Target, a J domain-containing protein from Brassiceae: MSLPVSAMVFSENNVRVAEERYRRGNPKGALEVLHALTFVFPNTSTNHRKISQVYLAHQIHWRFINASSFTLHDVLGLPPFCSYQTARRQYMNIVAKLCPEKNKSVAAKLAFKIINATWMALYGPEEGSGVGNIERELGIMFQEDEPPHQSVREGKRPCVNIIDTDSDSD

Starting minibinder, 65 residues: MSQEELLKEFNKKLESGKITYEEIDSFLQQLIKIALAQGKKSKEAVKAFQAARKVNRKFMKKIEK

Here is the predicted structure of the unmutated complex.
């Protein structure tokens, strides 16, 4: 006779499998499991809300490492050309959802680092130069670059050490 | 029966706390079958339900030893 399973146990089992896959270097496999759970539970359920926070952490990691498919705006869950106010509200919303008190996902710490680095790359203060701002204000098209290899970092994907960062477990 | 109606029934059973891993497998199998019959526009749903079924089968095997 099979033992009964509650919605909480079903949810916890799947989250544990996803988090195990992530720890073993399979972020795609982790994301797939969590994505499936968002299809199963109705949007109004507590399980859906909890799963969505875990899923967000994994989405951020996945979108960041898949630069060929996702822009930095995609990492923040933003449309292109959104207002600064819209971007700031979204950033604050994501930070709140990754907060350690509410988000116990093994991916949350790295996702938080990625979000902050992404925010700084897109909207942070410009280091030593206002060149991008000047071009935007004057409406000139960005043209021929002088030397490559110089640190022109506007719009560039920030360097975040995914593998060698200080994760809590090895 | 539609995908949405089946999911509603599945969630009702989950919330009852009386569903088995075998019943979960059966619900997921039916969801996959419906989504496959809908073709291209249900491709994401097929992948999701297949992923959930694979995970659930892990726990079915643990019980059987």
């Amino acid at each position: 006779m099979s033992l009964p399973v509650s919605a909480m146990v079903f949810s916890e089992n799947n989250v544990r499998v996803a988090e195990e896959r992530y720890r073993r270097g399979n972020p795609k496999g982790a994301l797939e499991v969590l994505h499936a759970l968002t299809f199963v539970f109705p949007n109004t359920s507590t399980n859906h809300r909890k799963i969505s926070q875990v899923y967000l952490a994994h989405q951020i990691h996945w979108r960041f490492i898949n630069a060929s498919s996702f822009t930095l705006h995609d990492v923040l869950g933003l449309p292109p050309f959104c207002s600064y106010q819209t971007a700031r509200r979204q950033y604050m919303n994501i930070v709140a959802k990754l907060c350690p008190e509410k988000n116990k996902s093994v991916a949350a710490k790295l996702a938080f680092k990625i979000i902050n680095a992404t925010w700084m790359a897109l909207y942070g203060p410009e280091e030593g130069s206002g060149v991008g701002n000047i071009e935007r204000e004057l409406g000139i098209m960005f043209q021929e670059d002088e030397p490559p290899h110089q640190s022109v970092r506007e719009g560039k994907r920030p360097c975040v050490n995914i593998i060698d960062t200080d994760s809590d477990s090895d | 029966m539609s995908q949405e109606e089946l999911l509603k029934e599945f969630n009702k059973k989950l919330e009852s706390g009386k569903i088995t891993y075998e019943e979960i497998d059966s619900f997921l199998q039916q969801l996959i079958k419906i989504a496959l019959a809908q073709g291209k526009k249900s491709k994401e749903a097929v992948k999701a339900f297949q992923a959930a079924r694979k995970v659930n089968r892990k726990f079915m095997k643990k019980i059987e030893k």

The site runs from the target's N-terminal loop (V5, A7) across a helical surface that includes F10, N13, V17, V33, A36, F39 and V40. Binder helices 1 and 2 lie mainly against the target's V5, F10 and V40, while helix 3 stretches from target F39 to N13.

All structures and outcomes here come from computation, and none has been confirmed by experiment. Each trial makes its swaps in the parent sequence, the best binder so far, and they are kept only if the variant outranks it.

## Trial 1: E44D+V55Q

Binder E44 hydrogen-bonds to target H35 and leans on H35 and F39, while V55 sits against target N14, V17 and V33. Next to the parent sequence, E44D+V55Q is predicted to bind far worse. No reliable pose emerges. Glutamine may be too long and polar between the target's valines, though the shorter acid could contribute.

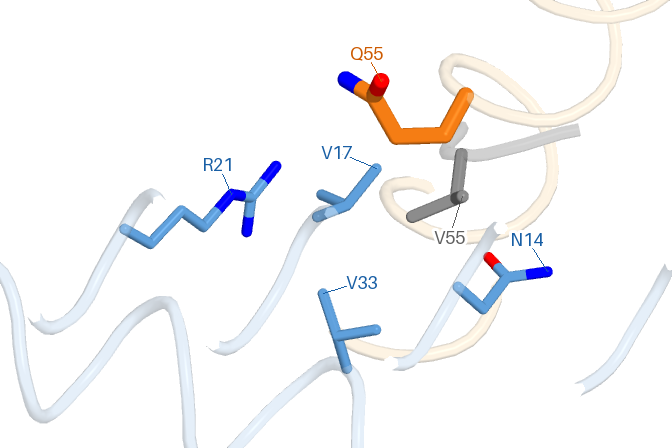
V55Q near target N14, V17 and V33, with the old side chain gray, the new one orange and target residues blue. Only one of the repeated predictions is pictured each time, with dashes for its possible hydrogen bonds; the description keeps to bonds found in a majority of the models.

## Trial 2: V55S+F59V

V55 changes again, along with F59, whose ring rests on target N13 and V17. The variant is predicted to associate far less readily than the parent sequence. Its placement is uncertain, plausibly because both swaps remove nonpolar surface over target V17.

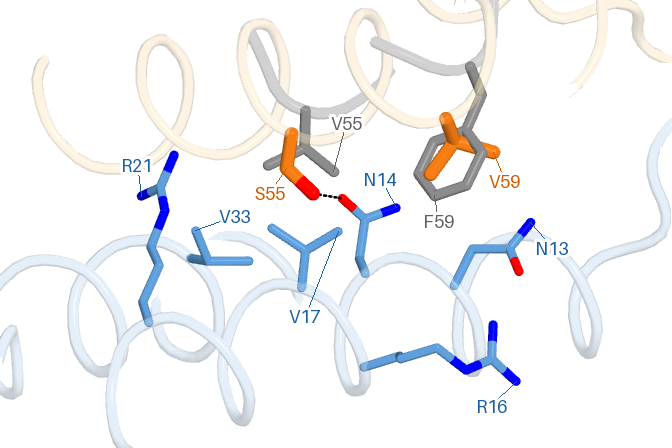
V55S+F59V beside target N13, N14, V17 and V33.

## Trial 3: E15I+F59H

Binder E15 only grazes target A7, and F59 covers target N13 and V17. If E15I+F59H were made, the prediction is that binding would be badly compromised. I15 stays peripheral, while H59 keeps N13 but loses V17, and binder E44 lets go of target H35. A smaller, more polar ring probably covers the valine poorly.

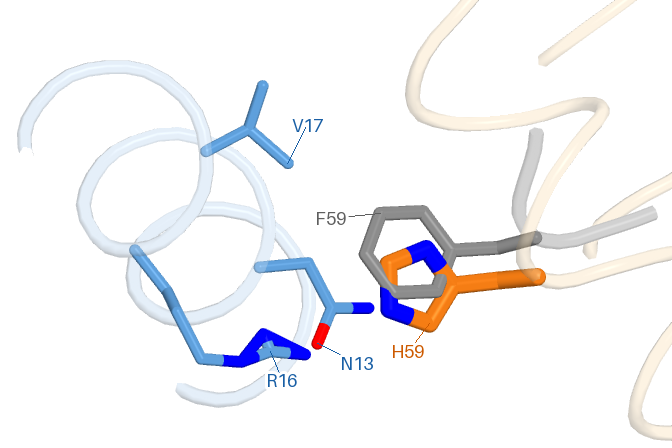
F59H with target N13, R16 and V17.

## Trial 4: I24V+A45K

Binder I24 nestles against target V5 and F10, and A45 touches target F39. Compared with the parent sequence, this variant is predicted to bind better, so both swaps are carried forward. V24 and K45 keep the same partners. The binder's F10 now meets the target's F10, and binder A48 shifts from target F39 to H35, which E44 releases. The smaller valine may let the phenylalanines close up, but neither swap can be credited alone.

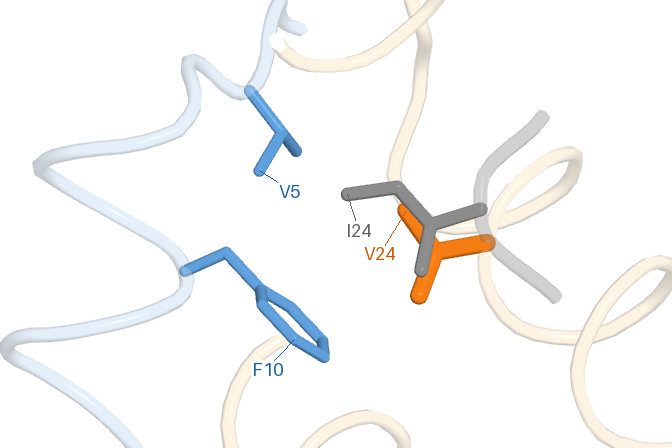
I24V against target V5 and F10.

## Trial 5: L14V+E64H

Binder L14 lies on target A7 and F10 and shares a backbone hydrogen bond with A7; E64 has no lasting contact. The modelled variant associates far less readily than the parent sequence and finds no dependable pose. I suspect L14V, since a shorter, β-branched side chain may not reach target F10.

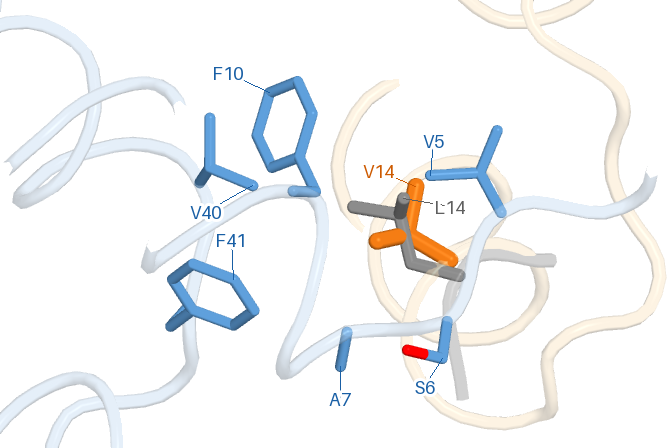
L14V among target A7, F10 and V40.

## Trial 6: A48K+F59W

Binder A48 fits against target H35 and A36, and F59 now touches target N13, R16 and V17. With A48K+F59W, binding would be expected to suffer severely. The complex has no well-defined arrangement. Lysine probably cannot fit where a methyl group meets the target helix, and tryptophan may add to the crowding.

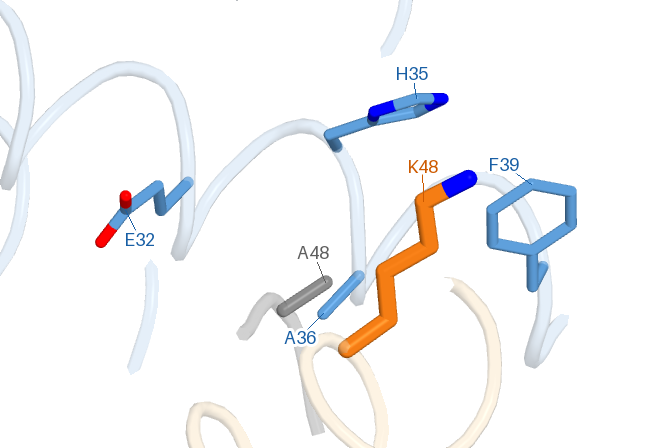
A48K facing target E32, H35, A36 and F39.

## Trial 7: E22R+F59N

Binder E22 just brushes target S2, while F59 lies across target N13, R16 and V17. Against the parent sequence, the variant is predicted to bind worse. R22 remains marginal, N59 leaves V17 and only skims N13 and R16, and binder Y21 loses its hydrogen bond to target N13. Again, uncovering V17 is a likely cost.

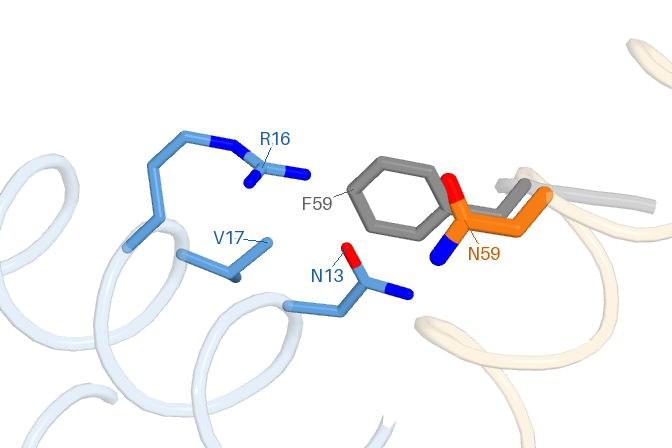
F59N near target N13, R16 and V17.

## Trial 8: A51Y+I63R

Binder A51 sits against target E32 and V33, and I63 against target L3. The variant is computed to associate far less readily than the parent sequence. Y51 keeps V33 and hydrogen-bonds to target R21, and R63 trades L3 for a hydrogen bond to target S2. Those bonds apparently do not compensate: the bulky tyrosine may displace helix 3, as binder A48 slips from target H35 to F39.

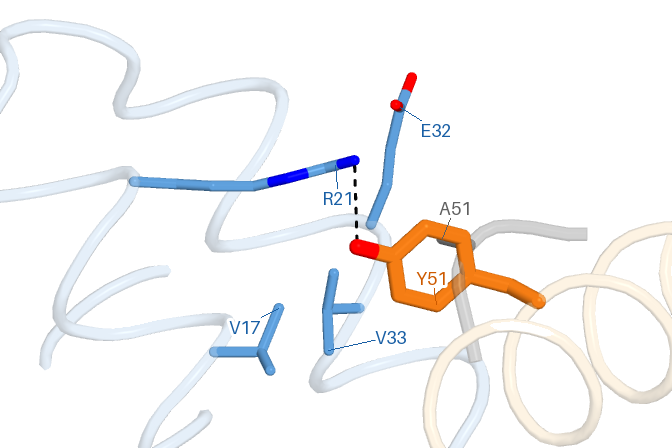
A51Y with target R21, E32 and V33.

## Trial 9: N11W+V24Y

Binder N11 hydrogen-bonds to the backbone of target V40 and touches P42, while V24 meets target V5 and F10. Making both swaps would, by prediction, greatly weaken binding. No convincing pose remains. Tryptophan probably forfeits the hydrogen bond, and either ring could overfill the space around target F10.

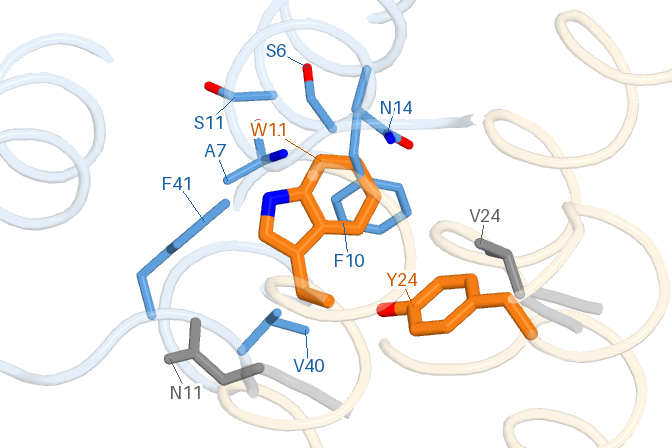
N11W+V24Y laid onto the parent sequence's pose, near target A7, F10 and V40.

## Trial 10: E44G+V55D

Binder E44 by now scarcely reaches target H35, whereas V55 still contacts target N14, V17 and V33. Next to the parent sequence, predicted binding is far worse, and the binder has no settled position. Burying a carboxylate against valines should be costly, and glycine may also loosen helix 3.

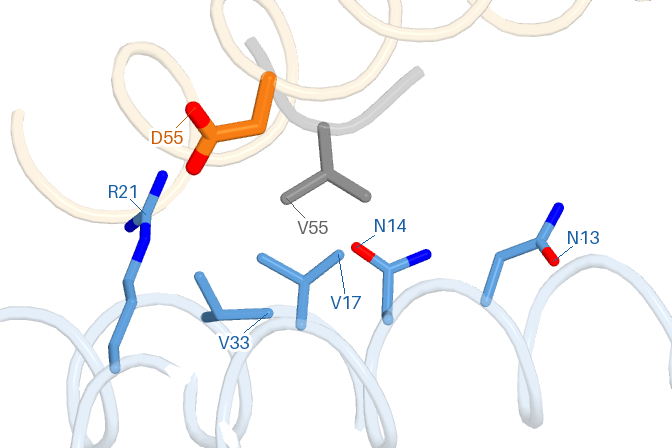
V55D laid onto the parent sequence's pose, beside target N14, V17 and V33.

## Trial 11: L7H+I19V

Binder L7 covers target F39 and V40, and I19 lies against target V5, sharing a backbone hydrogen bond. The variant is expected to associate far less readily than the parent sequence. V19 preserves both interactions. H7 hydrogen-bonds to the backbone of F39 and V40 but stops stacking against F39, and binder F10 loses target F10 and V40. This points to a disturbed hydrophobic cluster.

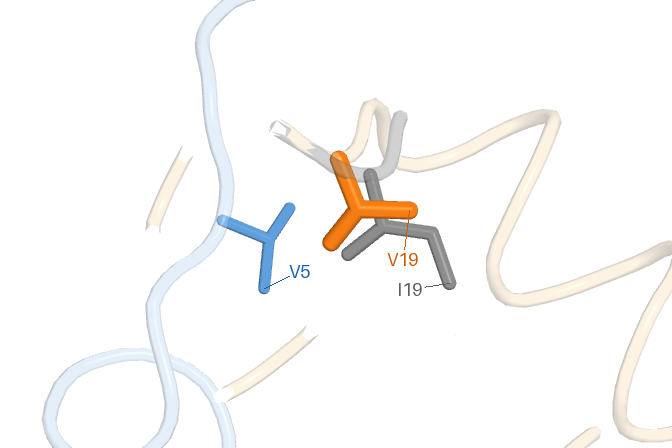
I19V beside target V5.

## Trial 12: E22Q+V24L

Binder E22 makes glancing contact with target S2, and V24 rests on target V5 and F10. If these swaps were made, predicted binding would drop sharply. Q22 has no stable partner and L24 keeps the same neighbours, so the contacts hardly explain it. Position 24 may prefer a compact, β-branched shape.

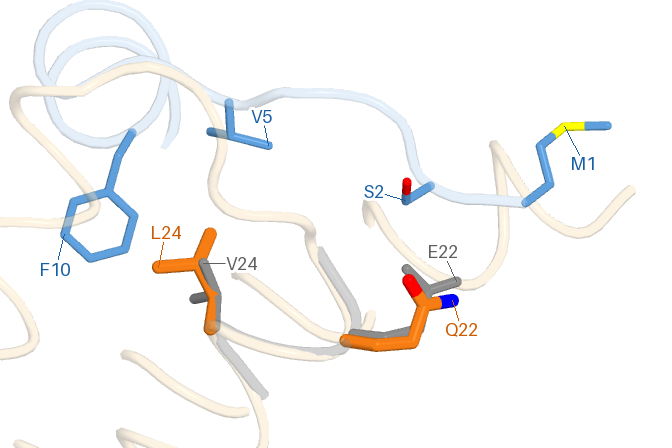
V24L and E22Q with target S2, V5 and F10.

## Trial 13: A51D+E64L

Binder A51 adjoins target E32 and V33, while E64 stays off the target. Relative to the parent sequence, the variant is predicted to bind far worse. L64 remains free, but D51 gives up V33 and puts its negative charge near E32. That repulsion is the likely problem, despite a new salt bridge from binder K47 to target E32.

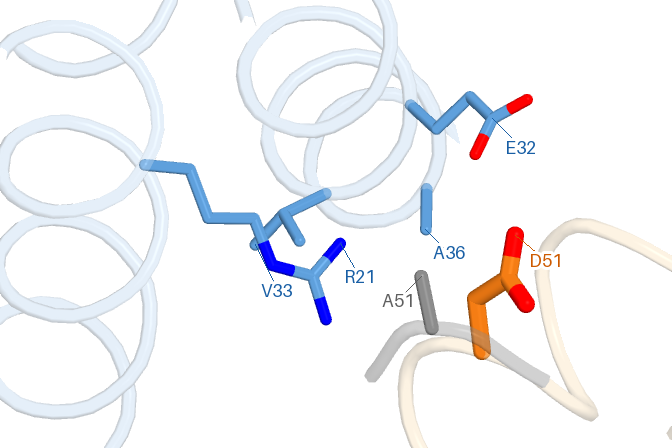
A51D near target R21, E32 and V33.

## Trial 14: F49L+M60R

Binder F49 leans on target F39, and M60 has no persistent contact. The variant is predicted to associate more readily and becomes the parent sequence. L49 keeps F39, which binder Q3 now also reaches, while R60 stays clear of the target. Target N13 gains binder V55 and loses its hydrogen bond to Y21. Leucine may leave more room around F39, although an indirect effect of R60 is possible.

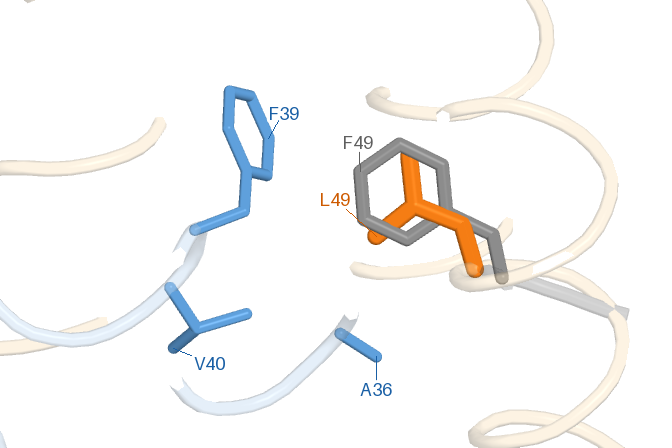
F49L against target A36, F39 and V40.

## Trial 15: K47S+L49F

Binder K47 lies near the like charge of target K28, and L49 touches target F39. With K47S+L49F, binding would be expected to weaken. S47 only grazes target E32, and F49 still meets F39, but binder Q3 no longer does. This fits a preference for leucine at 49, though losing the lysine may matter too.

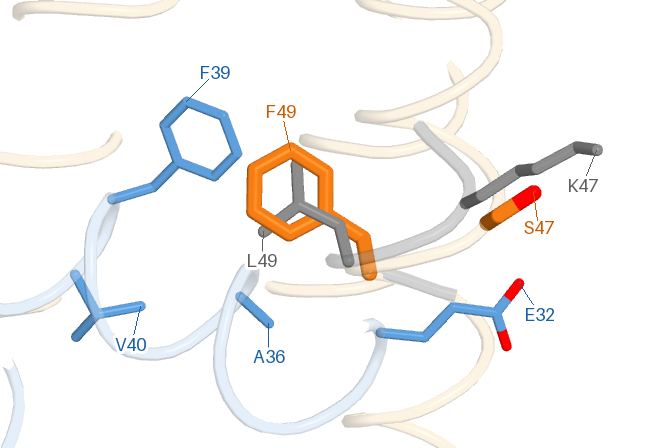
L49F and K47S near target E32, F39 and V40.

## Trial 16: A48S+F59M

Binder A48 contacts target H35 and A36, and F59 contacts target N13 and V17. Beside the parent sequence, the variant is predicted to bind far worse. S48 keeps its neighbours and adds hydrogen bonds to target H35 and the E32 backbone, while M59 loses V17. The uncovered valine probably matters, and desolvating serine may cancel what its bonds offer.

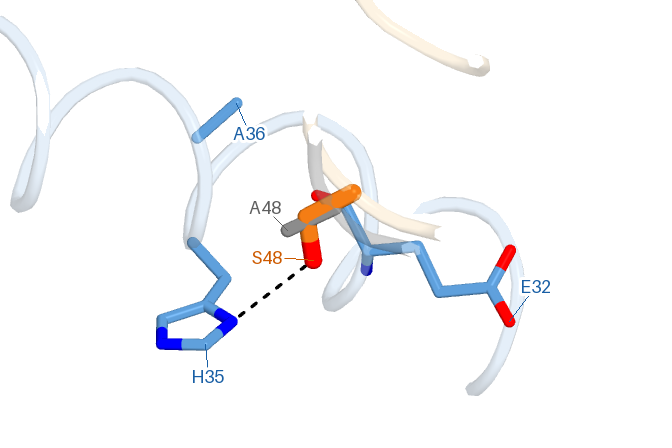
A48S with target E32, H35 and A36.

## Trial 17: L7Y+V55F

Binder L7 lies over target F39 and V40, and V55 is surrounded by target N13, N14, V17 and V33. The modelled variant associates far less readily than the parent sequence, without a trustworthy pose. Both rings may simply be too large, suggesting that hydrophobicity alone is insufficient.

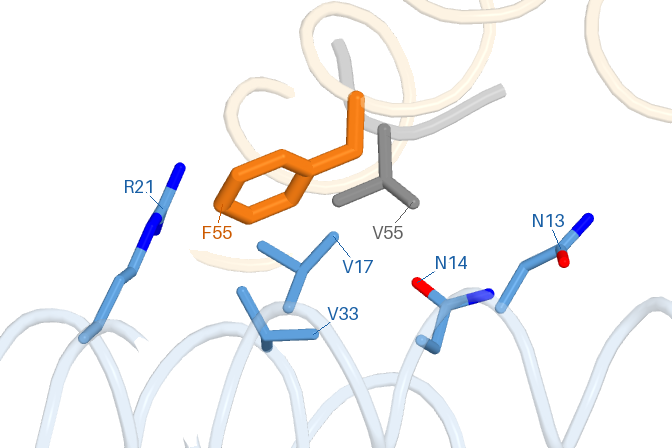
V55F laid onto the parent sequence's pose, among target N13, N14, V17 and V33.

## What the target wants

The best design carries I24V+A45K+F49L+M60R, and is predicted to bind far better than the starting binder, with a confidently modelled interface.

Final sequence: MSQEELLKEFNKKLESGKITYEEVDSFLQQLIKIALAQGKKSKEKVKALQAARKVNRKFRKKIEK

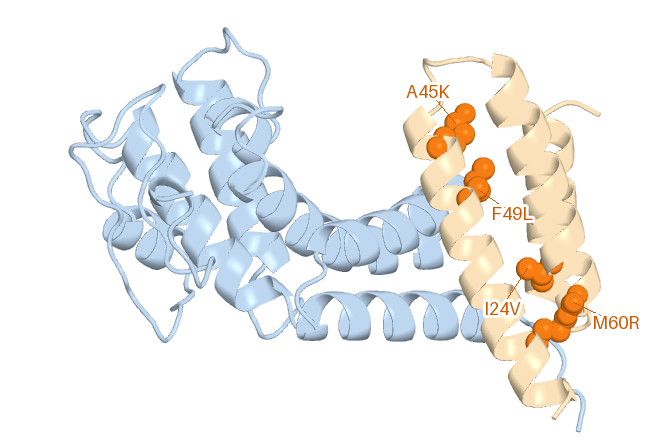
The final complex, target pale blue and binder pale orange, with side chains that differ from the start as orange spheres.

The predictions favor closely fitted nonpolar side chains, with the caveat that every swap was tested in a pair. Binder L7, F10, L14, I19 and V24 cover target V5, A7, F10 and V40, anchored by hydrogen bonds from N11 and the backbones of L14 and I19 to the target's main chain. Along helix 3, the predictions favor alanine at 48 and 51, against target A36 and V33; valine at 55; and phenylalanine at 59, covering target V17. Leucine at 49 and lysine at 45 flank target F39.

They disfavor added bulk at binder positions 7, 24, 48, 51 and 55, polar groups at 55, an acid facing target E32, and replacements at 59 that expose target V17. New hydrogen bonds from positions 7, 48 and 51 all came in variants with weaker predicted binding, so preserving the snug fit looks the better bet.